# Refining a minibinder against an FMN-binding protein

The target is an FMN-binding protein from the Bacteroidota/Chlorobiota group.

Target sequence: MSTIKKFQITSIIFFCLCTLVHGQEIKKATEAILRSELGKAISLKEEKLVIPGIAKKKAEGAAKQKFSNDFIYVYTASEKGKVKGYGFLDNVYGKAMPITFLVIFDPKGNIISSSIVKYREPYGGEVADKDWNKQFKGKNSGSDYTVGKSIDAISGATISVNSVTKGIKKLAVLFHEII

Starting binder sequence: MKKKLTKKEKLKQKMDKSLREYLREAKKNGLTKKEALKKAMGFEDEEERQAYYNFIYQNYVDDDEDIDKDELKEYVDEYLEEVEDDDFDFDDDD

The predicted pose of the binder on its target:
């Protein structure tokens, strides 16, 4: 009895510590992508920003997609006091589950890169391919995002391609409303 | 006599249909039930979990249904616990 009770107490403490560590996987992946794209030595500041109602409506109208939250995580990447870029971390909806993605902008709102940070759908994971995501480099709020024209479709990933593409456009528009 | 579904039962029915379709697609992709559920519902933090609640609200709650934020969270959490039970059967409806 005494040994079983000690085991239970130890398991509870261990579970709490493991939960805290696992809760940072998205943050760790996001920071790694930012350092890979903007340099290892950048300073990163994470901010949880409430999206102003006017900015929200403008970005949603332009992209034909609602935000999943009233806030967004923005990472400001700086080196020696100079901003190198901004990372916008957000969720869009797949068929059944959220898709977590990161768009990195230069200080003028041009896309440096887009990346899938966590993909939860059983199909359509090809939207995480670097070759597909390279299509967004250099695009901004005024660019064409039409799937099947400026953006390649992916057979078997129609919902995810459309949703991620709309999400990237939505953030490109939002950039100018909140930065 | 035709029984009307409660708002809780309507939500569960929609989530169940969606998750069963998810698991069928995951099986085609070589995932076990356990792997598929971990991929779908292995939430890392409260904000990831909140994104899922917002998804459920936006897609599965009818405009005329009066489900508040706390009720939604309760119904979804109860369903997810039910699904994580090893006795949950996805094959009987086929």
């Amino acid at each position: 009895m005494s040994t079983i009770k000690k085991f239970q107490i130890t398991s509870i403490i261990f579970f709490c510590l493991c939960t805290l560590v696992h809760g940072q996987e998205i943050k760790k992946a996001t920071e790694a992508i930012l350092r890979s794209e903007l340099g290892k030595a950048i300073s990163l500041k994470e901010e949880k920003l409430v999206i102003p109602g006017i900015a929200k409506k403008k970005a949603e109208g332009a992209a034909k997609q609602k935000f999943s939250n009233d806030f967004i995580y923005v990472y400001t990447a700086s080196e020696k006091g100079k901003v190198k870029g901004y990372g916008f971390l957000d969720n869009v909806y797949g068929k059944a589950m959220p898709i977590t993605f990161l768009v990195i902008f230069d200080p003028k709102g041009n896309i440096i890169s887009s990346s899938i940070v966590k993909y939860r759908e059983p199909y359509g994971g090809e939207v995480a391919d670097k070759d597909w995501n390279k299509q967004f480099k250099g695009k901004n709020s005024g660019s064409d995002y039409t799937v099947g024209k400026s953006i390649d479709a992916i057979s078997g990933a129609t919902i995810s391609v459309n949703s991620v593409t709309k999400g990237i456009k939505k953030l490109a528009v939002l950039f100018h409303e909140i930065i | 006599m035709k029984k009307k579904l409660t708002k809780k039962e309507k939500l569960k029915q929609k989530m169940d249909k969606s998750l069963r379709e998810y698991l069928r697609e995951a099986k085609k992709n070589g995932l076990t039930k356990k792997e598929a559920l971990k991929k779908a519902m292995g939430f890392e933090d409260e904000e990831e979990r909140q994104a899922y609640y917002n998804f459920i609200y936006q897609n599965y709650v009818d405009d005329d249904e009066d489900i508040d934020k706390d009720e939604l969270k309760e119904y979804v959490d109860e369903y997810l616990e039910e699904v994580e039970d090893d006795d949950f059967d996805f094959d009987d409806d086929d």

All structures and binding changes here are predictions, reflecting how a model rates each variant's interface rather than any measurement.

## The loop after helix 2 and the start of helix 3

The first mutant combines E44D and V61E. Binder Glu44 lies against target His22 and Glu25, hydrogen-bonds to the Ile26 backbone and forms a salt bridge with Lys118. Binder Val61, also in a loop, has no steady contact. Predicted binding is far weaker, so the starting design remains the current lead. The mutant has no reliable docked position, leaving the cause open.

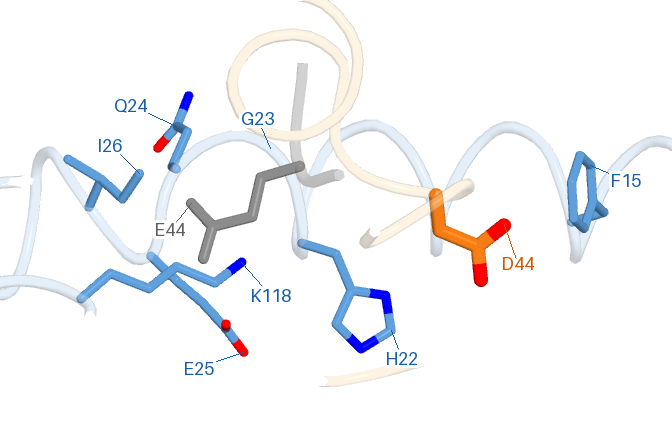
E44D overlaid on the earlier pose near target His22, Glu25, Ile26 and Lys118, with the old side chain gray, the new one orange and target residues blue. In every panel, a dashed line is a polar contact in that particular model; the text goes by what most predictions agree on, which may be fewer bonds.

E47D shortens a helix 3 glutamate that rests on target Tyr73 and hydrogen-bonds to it. The mutant ranks higher and becomes the current lead. Asp47 keeps both interactions, touches target Phe71 and forms a salt bridge with Lys48. That new charge pair probably helps.

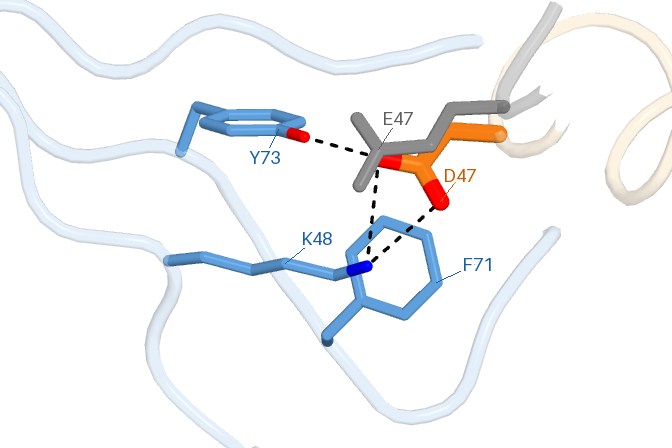
E47D with target Lys48, Phe71 and Tyr73.

E44K reverses the charge of the glutamate paired with target Lys118, while Q58R replaces a helix 3 glutamine that grazes target Lys66, Phe67 and Tyr93. The result is a predicted loss, and both are dropped. Arg58 gains hydrogen bonds to target Phe67 and Tyr93, but Lys44 gives up the salt bridge and the Ile26 backbone bond, which may outweigh them.

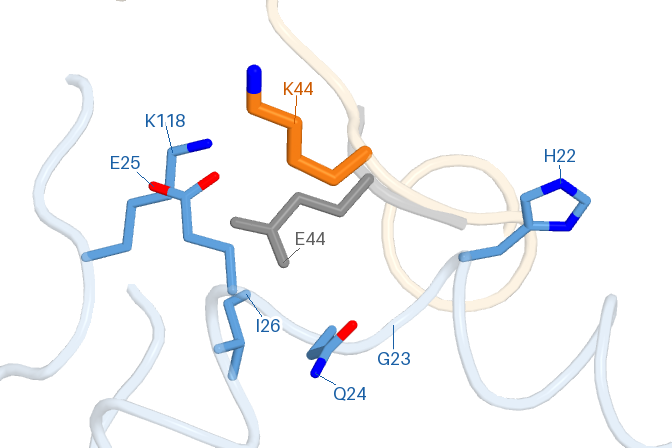
E44K with target Glu25, Ile26 and Lys118.

## Helices 1 and 2 and the adjoining loops

E25Q removes the charge from a helix 1 residue lying on target Pro122 and Tyr123. It ranks lower and is set aside. Gln25 keeps both contacts and adds a backbone hydrogen bond to Tyr123, so the contacts do not explain the loss.

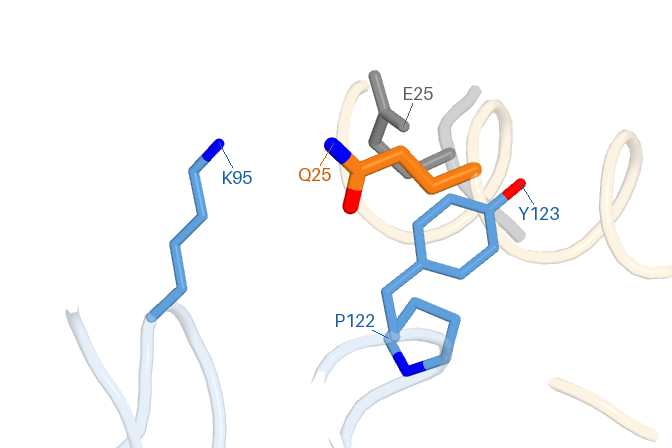
E25Q with target Lys95, Pro122 and Tyr123.

G42L and E44D alter two loop residues that both engage target Lys118, Gly42 through its backbone and Glu44 through its charge. A large predicted loss leaves the current lead in place. Leu42 touches target Met97 instead, and Asp44 has no stable partner. The loop may need glycine's flexibility, glutamate's reach or both.

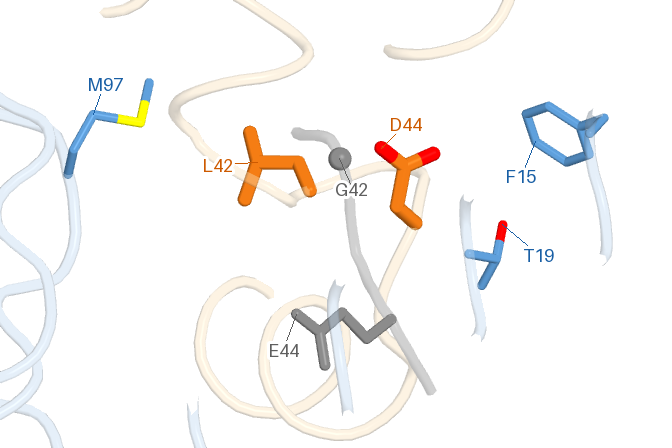
E44D and G42L, with the old binder overlaid on the new pose, near target Phe15, Thr19 and Met97.

N29F puts an aromatic ring on helix 1, where asparagine only brushes target Pro122 and Tyr123. Predicted binding is weaker, and Asn29 stays. Phe29 settles against Tyr123, but binder Glu25 loses its hold on Pro122, suggesting that the ring fits awkwardly.

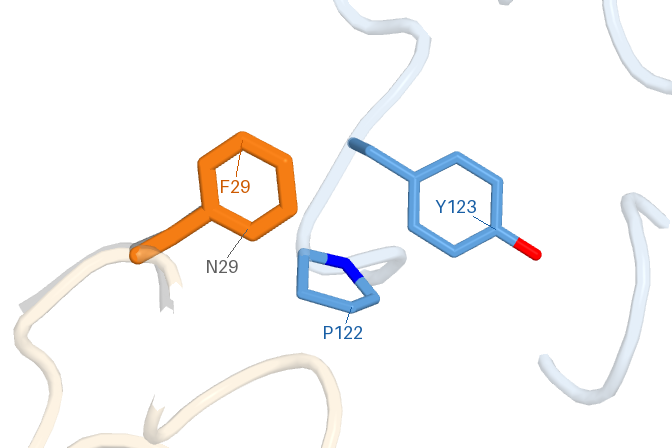
N29F with target Pro122 and Tyr123.

A40G and M41L change neighbours in helix 2, where Ala40 rests on target Met97 and Met41 scarcely reaches it. The pair brings a predicted gain and joins the current lead. Leu41 takes over the Met97 contact as Gly40 recedes, and binder Tyr22 adds a contact with target Ala96. The nonpolar surfaces may now fit better, though neither replacement is tested alone.

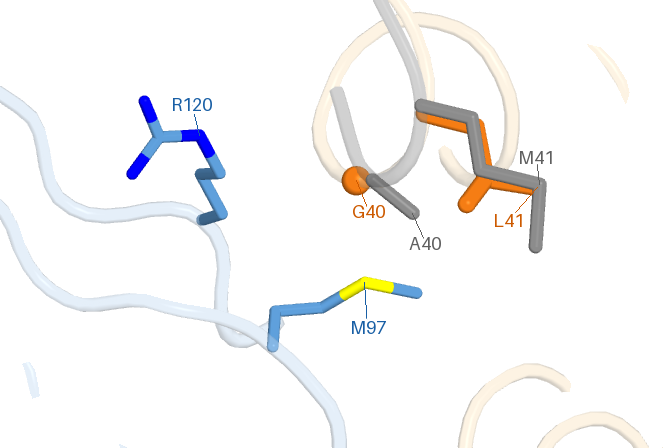
A40G and M41L with target Met97 and Arg120.

L31V shortens a loop residue that skims target Pro122, and E44Q neutralizes the glutamate bonded to the target Ile26 backbone. This mutant ranks lower and is not kept. Val31 makes no steady contact. Gln44 trades its Ile26 bond for a backbone bond to target Gly23, and binder Gly42 releases target Lys118. Loosening this loop may cost more than is saved by removing a negative charge near target Glu25.

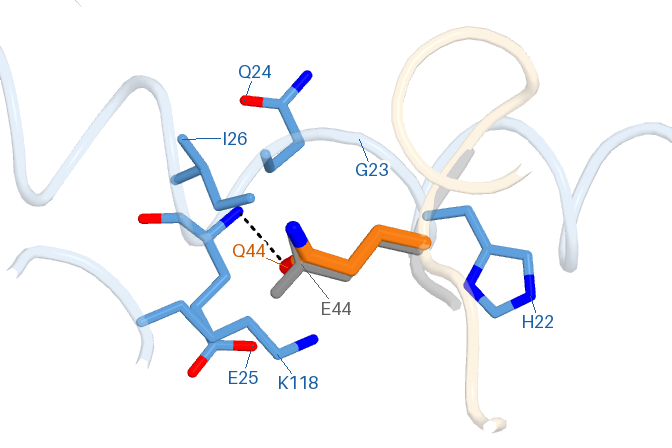
E44Q with target Gly23, Glu25, Ile26 and Lys118.

In helix 1, L19R and E21L replace residues in faint contact with target Met97 and Lys95, respectively. The model predicts a loss, so neither carries forward. Neither new side chain holds onto the target. Removing an acid near Lys95 could matter, but such marginal contacts explain little.

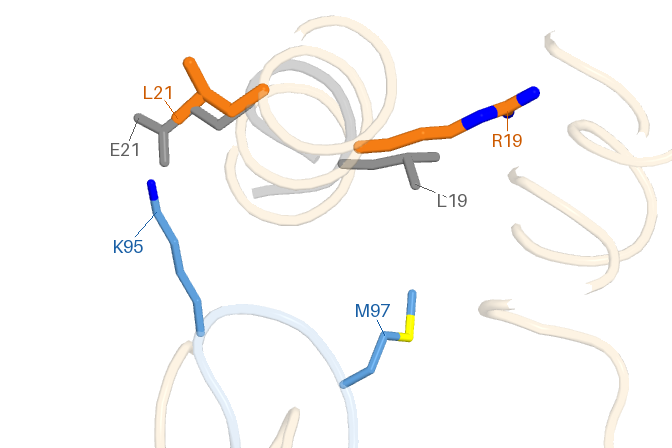
E21L and L19R with target Lys95 and Met97.

## Helix 3 and the contacts around target Pro122

L31M changes the loop residue at the edge of target Pro122. Alongside it, A51V enlarges a helix 3 alanine that just reaches target Asn69, Asn91, Tyr93 and Pro98. Predicted binding is stronger, making this the current lead. Met31 lies against Pro122, while Val51 fits against Asn91 and Pro98 and makes a backbone hydrogen bond to Tyr93. Both plausibly fill loosely packed space.

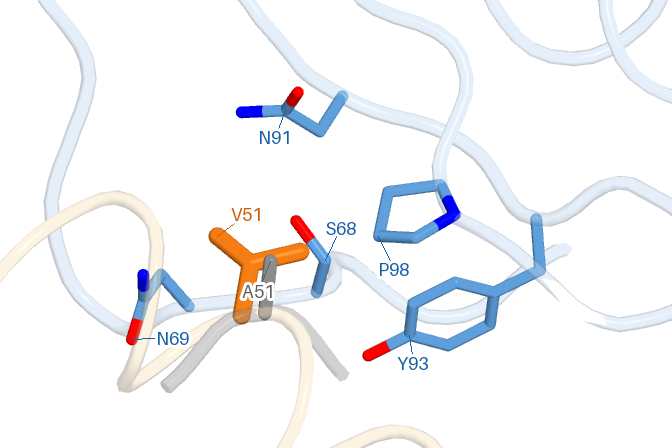
A51V with target Asn69, Asn91, Tyr93 and Pro98.

N29L replaces an asparagine that now hydrogen-bonds to the target Pro122 backbone and touches Tyr123. D47E restores the original glutamate opposite target Lys48, Phe71 and Tyr73. The mutant ranks higher, and both replacements enter the current lead. Leu29 covers Pro122 and Tyr123, a natural match for their rings, although binder Met31 loses its Pro122 contact. Glu47 retains the Lys48 salt bridge, so either acid can make it. The gain cannot be assigned to one replacement.

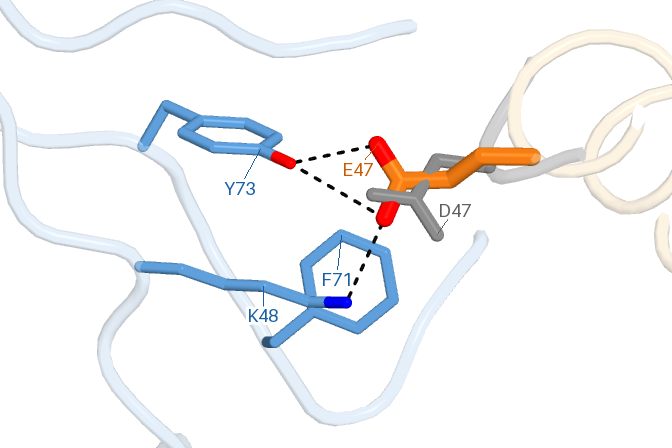
D47E with target Lys48, Phe71 and Tyr73.

K28M alters a helix 1 lysine on the fringe of target Tyr123, and F55I replaces a helix 3 ring lying on target Tyr93 and Ala96. Predicted binding is essentially unchanged, and the current lead stands. Met28 remains peripheral. Ile55 contacts target Ser68, Tyr93 and Pro98, while binder Tyr52 leaves target Met97, so gains and losses may cancel.

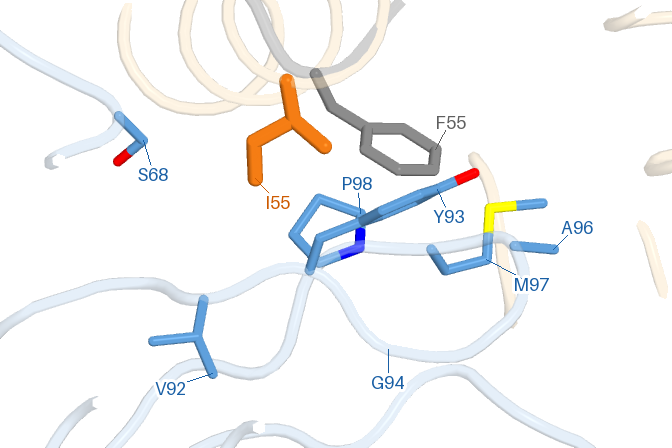
F55I with target Ser68, Tyr93, Ala96 and Pro98.

## Around target Lys118 and the Lys95–Pro98 stretch

F43Y adds a hydroxyl to a loop residue with no steady contact, and E44D shortens the glutamate lying along target Gly23, Glu25 and Ile26. The mutant ranks far lower and is discarded. Neither new residue engages the target, and binder Lys39 and Gly42 lose hydrogen bonds to target Tyr119 and Lys118. All three Asp44 mutants show large predicted losses, which suggests aspartate is too short, although each carries a second replacement.

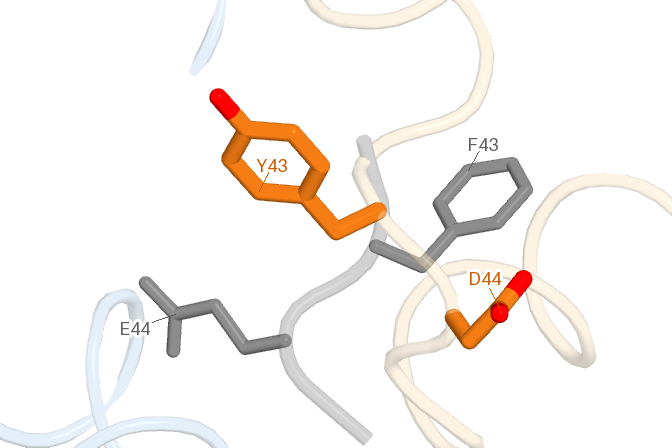
E44D and F43Y, with the old binder overlaid on the new pose and no target residue near enough to draw.

L41E and Y52L change two residues that rest on target Met97, from helices 2 and 3 respectively; Tyr52 also touches Pro98. Predicted binding falls sharply, and the current lead is retained. The model finds no convincing pose. Placing a charge against this nonpolar patch, or shrinking the side chain covering it, could be responsible.

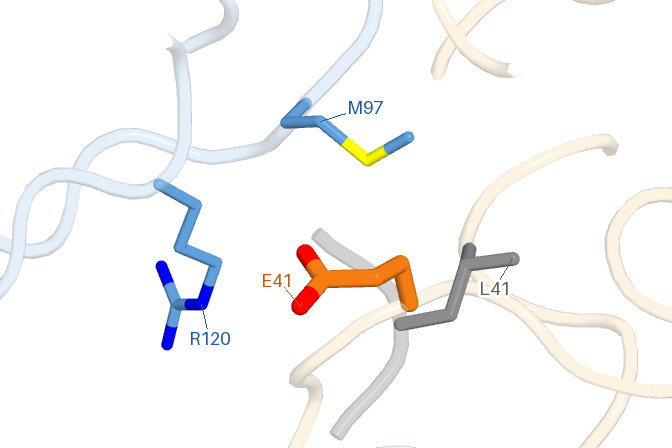
L41E with target Met97 and Arg120.

E25F and L29W bring aromatic rings to helix 1. Binder Glu25 now pairs with target Lys95 and touches Tyr123, while Leu29 spans Pro122 and Tyr123. The pair ranks lower and is left behind. Both rings contact only Tyr123. The missing salt bridge may contribute, and tryptophan, like phenylalanine earlier, may be too bulky at position 29.

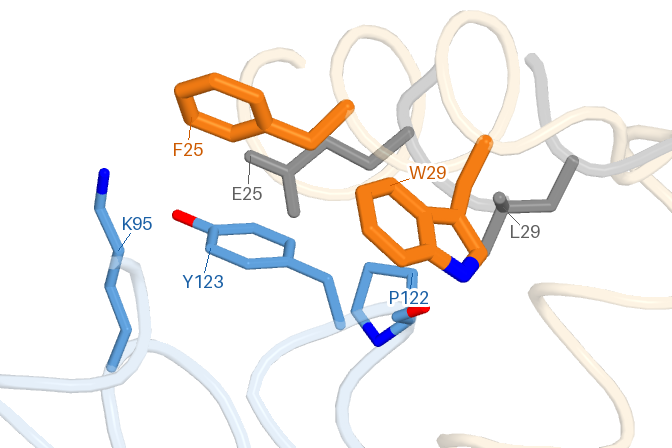
E25F and L29W with target Lys95, Pro122 and Tyr123.

E21F replaces another helix 1 glutamate now paired with target Lys95, and V51D puts an acid where valine meets target Asn91 and Pro98. The predicted loss is large, so both are rejected. Phe21 touches Lys95 without a charge pair, Asp51 makes only glancing contacts, and binder Glu47 loses its salt bridge with target Lys48. A carboxylate probably sits poorly in the space valine filled.

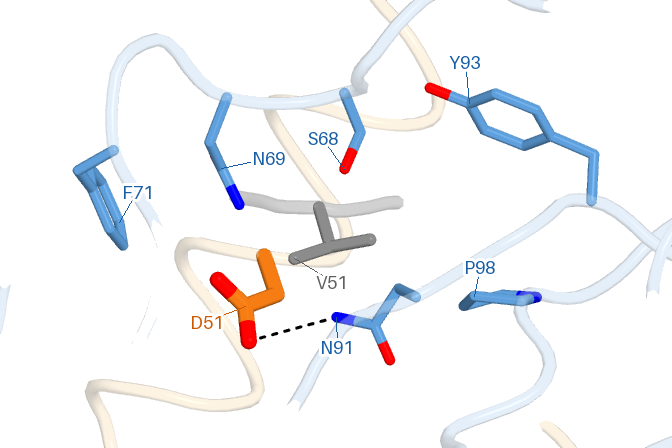
V51D with target Asn69, Phe71, Asn91 and Pro98.

E44L changes only the loop glutamate that touches target Gly23 and Glu25 and bonds to the Ile26 backbone. It ranks below the current lead, which stays. Leucine cannot accept that hydrogen bond and hardly meets the target, while binder Lys39 and Gly42 again lose their bonds. Glu44 therefore seems to anchor the surrounding segment.

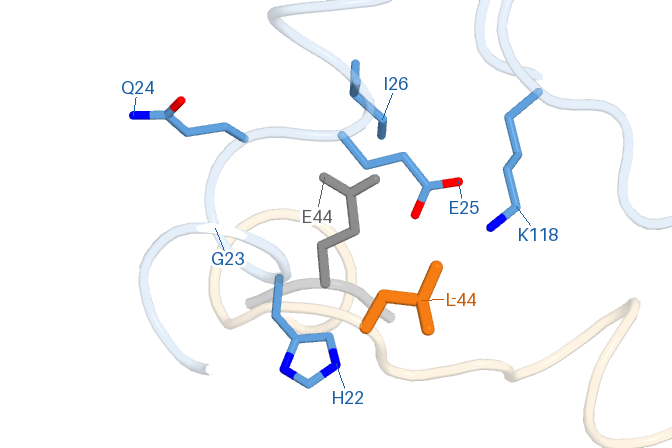
E44L with target His22, Glu25, Ile26 and Lys118.

## What this target wants from a binder

The best design carries N29L, L31M, A40G, M41L and A51V, with position 47 back at glutamate. It ranks far above the start and has a confidently predicted interface.

Final sequence: MKKKLTKKEKLKQKMDKSLREYLREAKKLGMTKKEALKKGLGFEDEEERQVYYNFIYQNYVDDDEDIDKDELKEYVDEYLEEVEDDDFDFDDDD

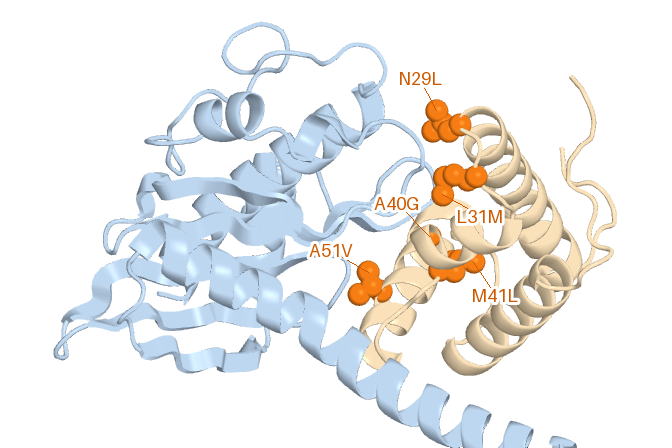
The final complex, with the target pale blue, the binder pale orange and side chains that differ from the start as orange spheres.

The predictions favor nonpolar cover for target Ala96, Met97 and Pro98, supplied by binder Tyr22, Leu41, Val51, Tyr52 and Phe55. Isoleucine appears tolerated at 55. Against target Pro122 and Tyr123, binder position 29 seems to suit leucine better than a large aromatic ring.

Around these patches, they favor acids facing the target's positive charges: binder Glu21 and Glu25 at Lys95, glutamate or aspartate at 47 for Lys48, and Glu48 at Lys118 and Arg120. Binder Lys39, Gly42, Asn54 and Gln58 add hydrogen bonds. Glu44 is preferred despite nearby target Glu25, as every mutant replacing it ranks lower.

The changes to avoid are those in the mutants with the largest predicted losses, each seen only as part of a pair: above all, shortening Glu44 or placing an acid at the nonpolar positions 41 and 51.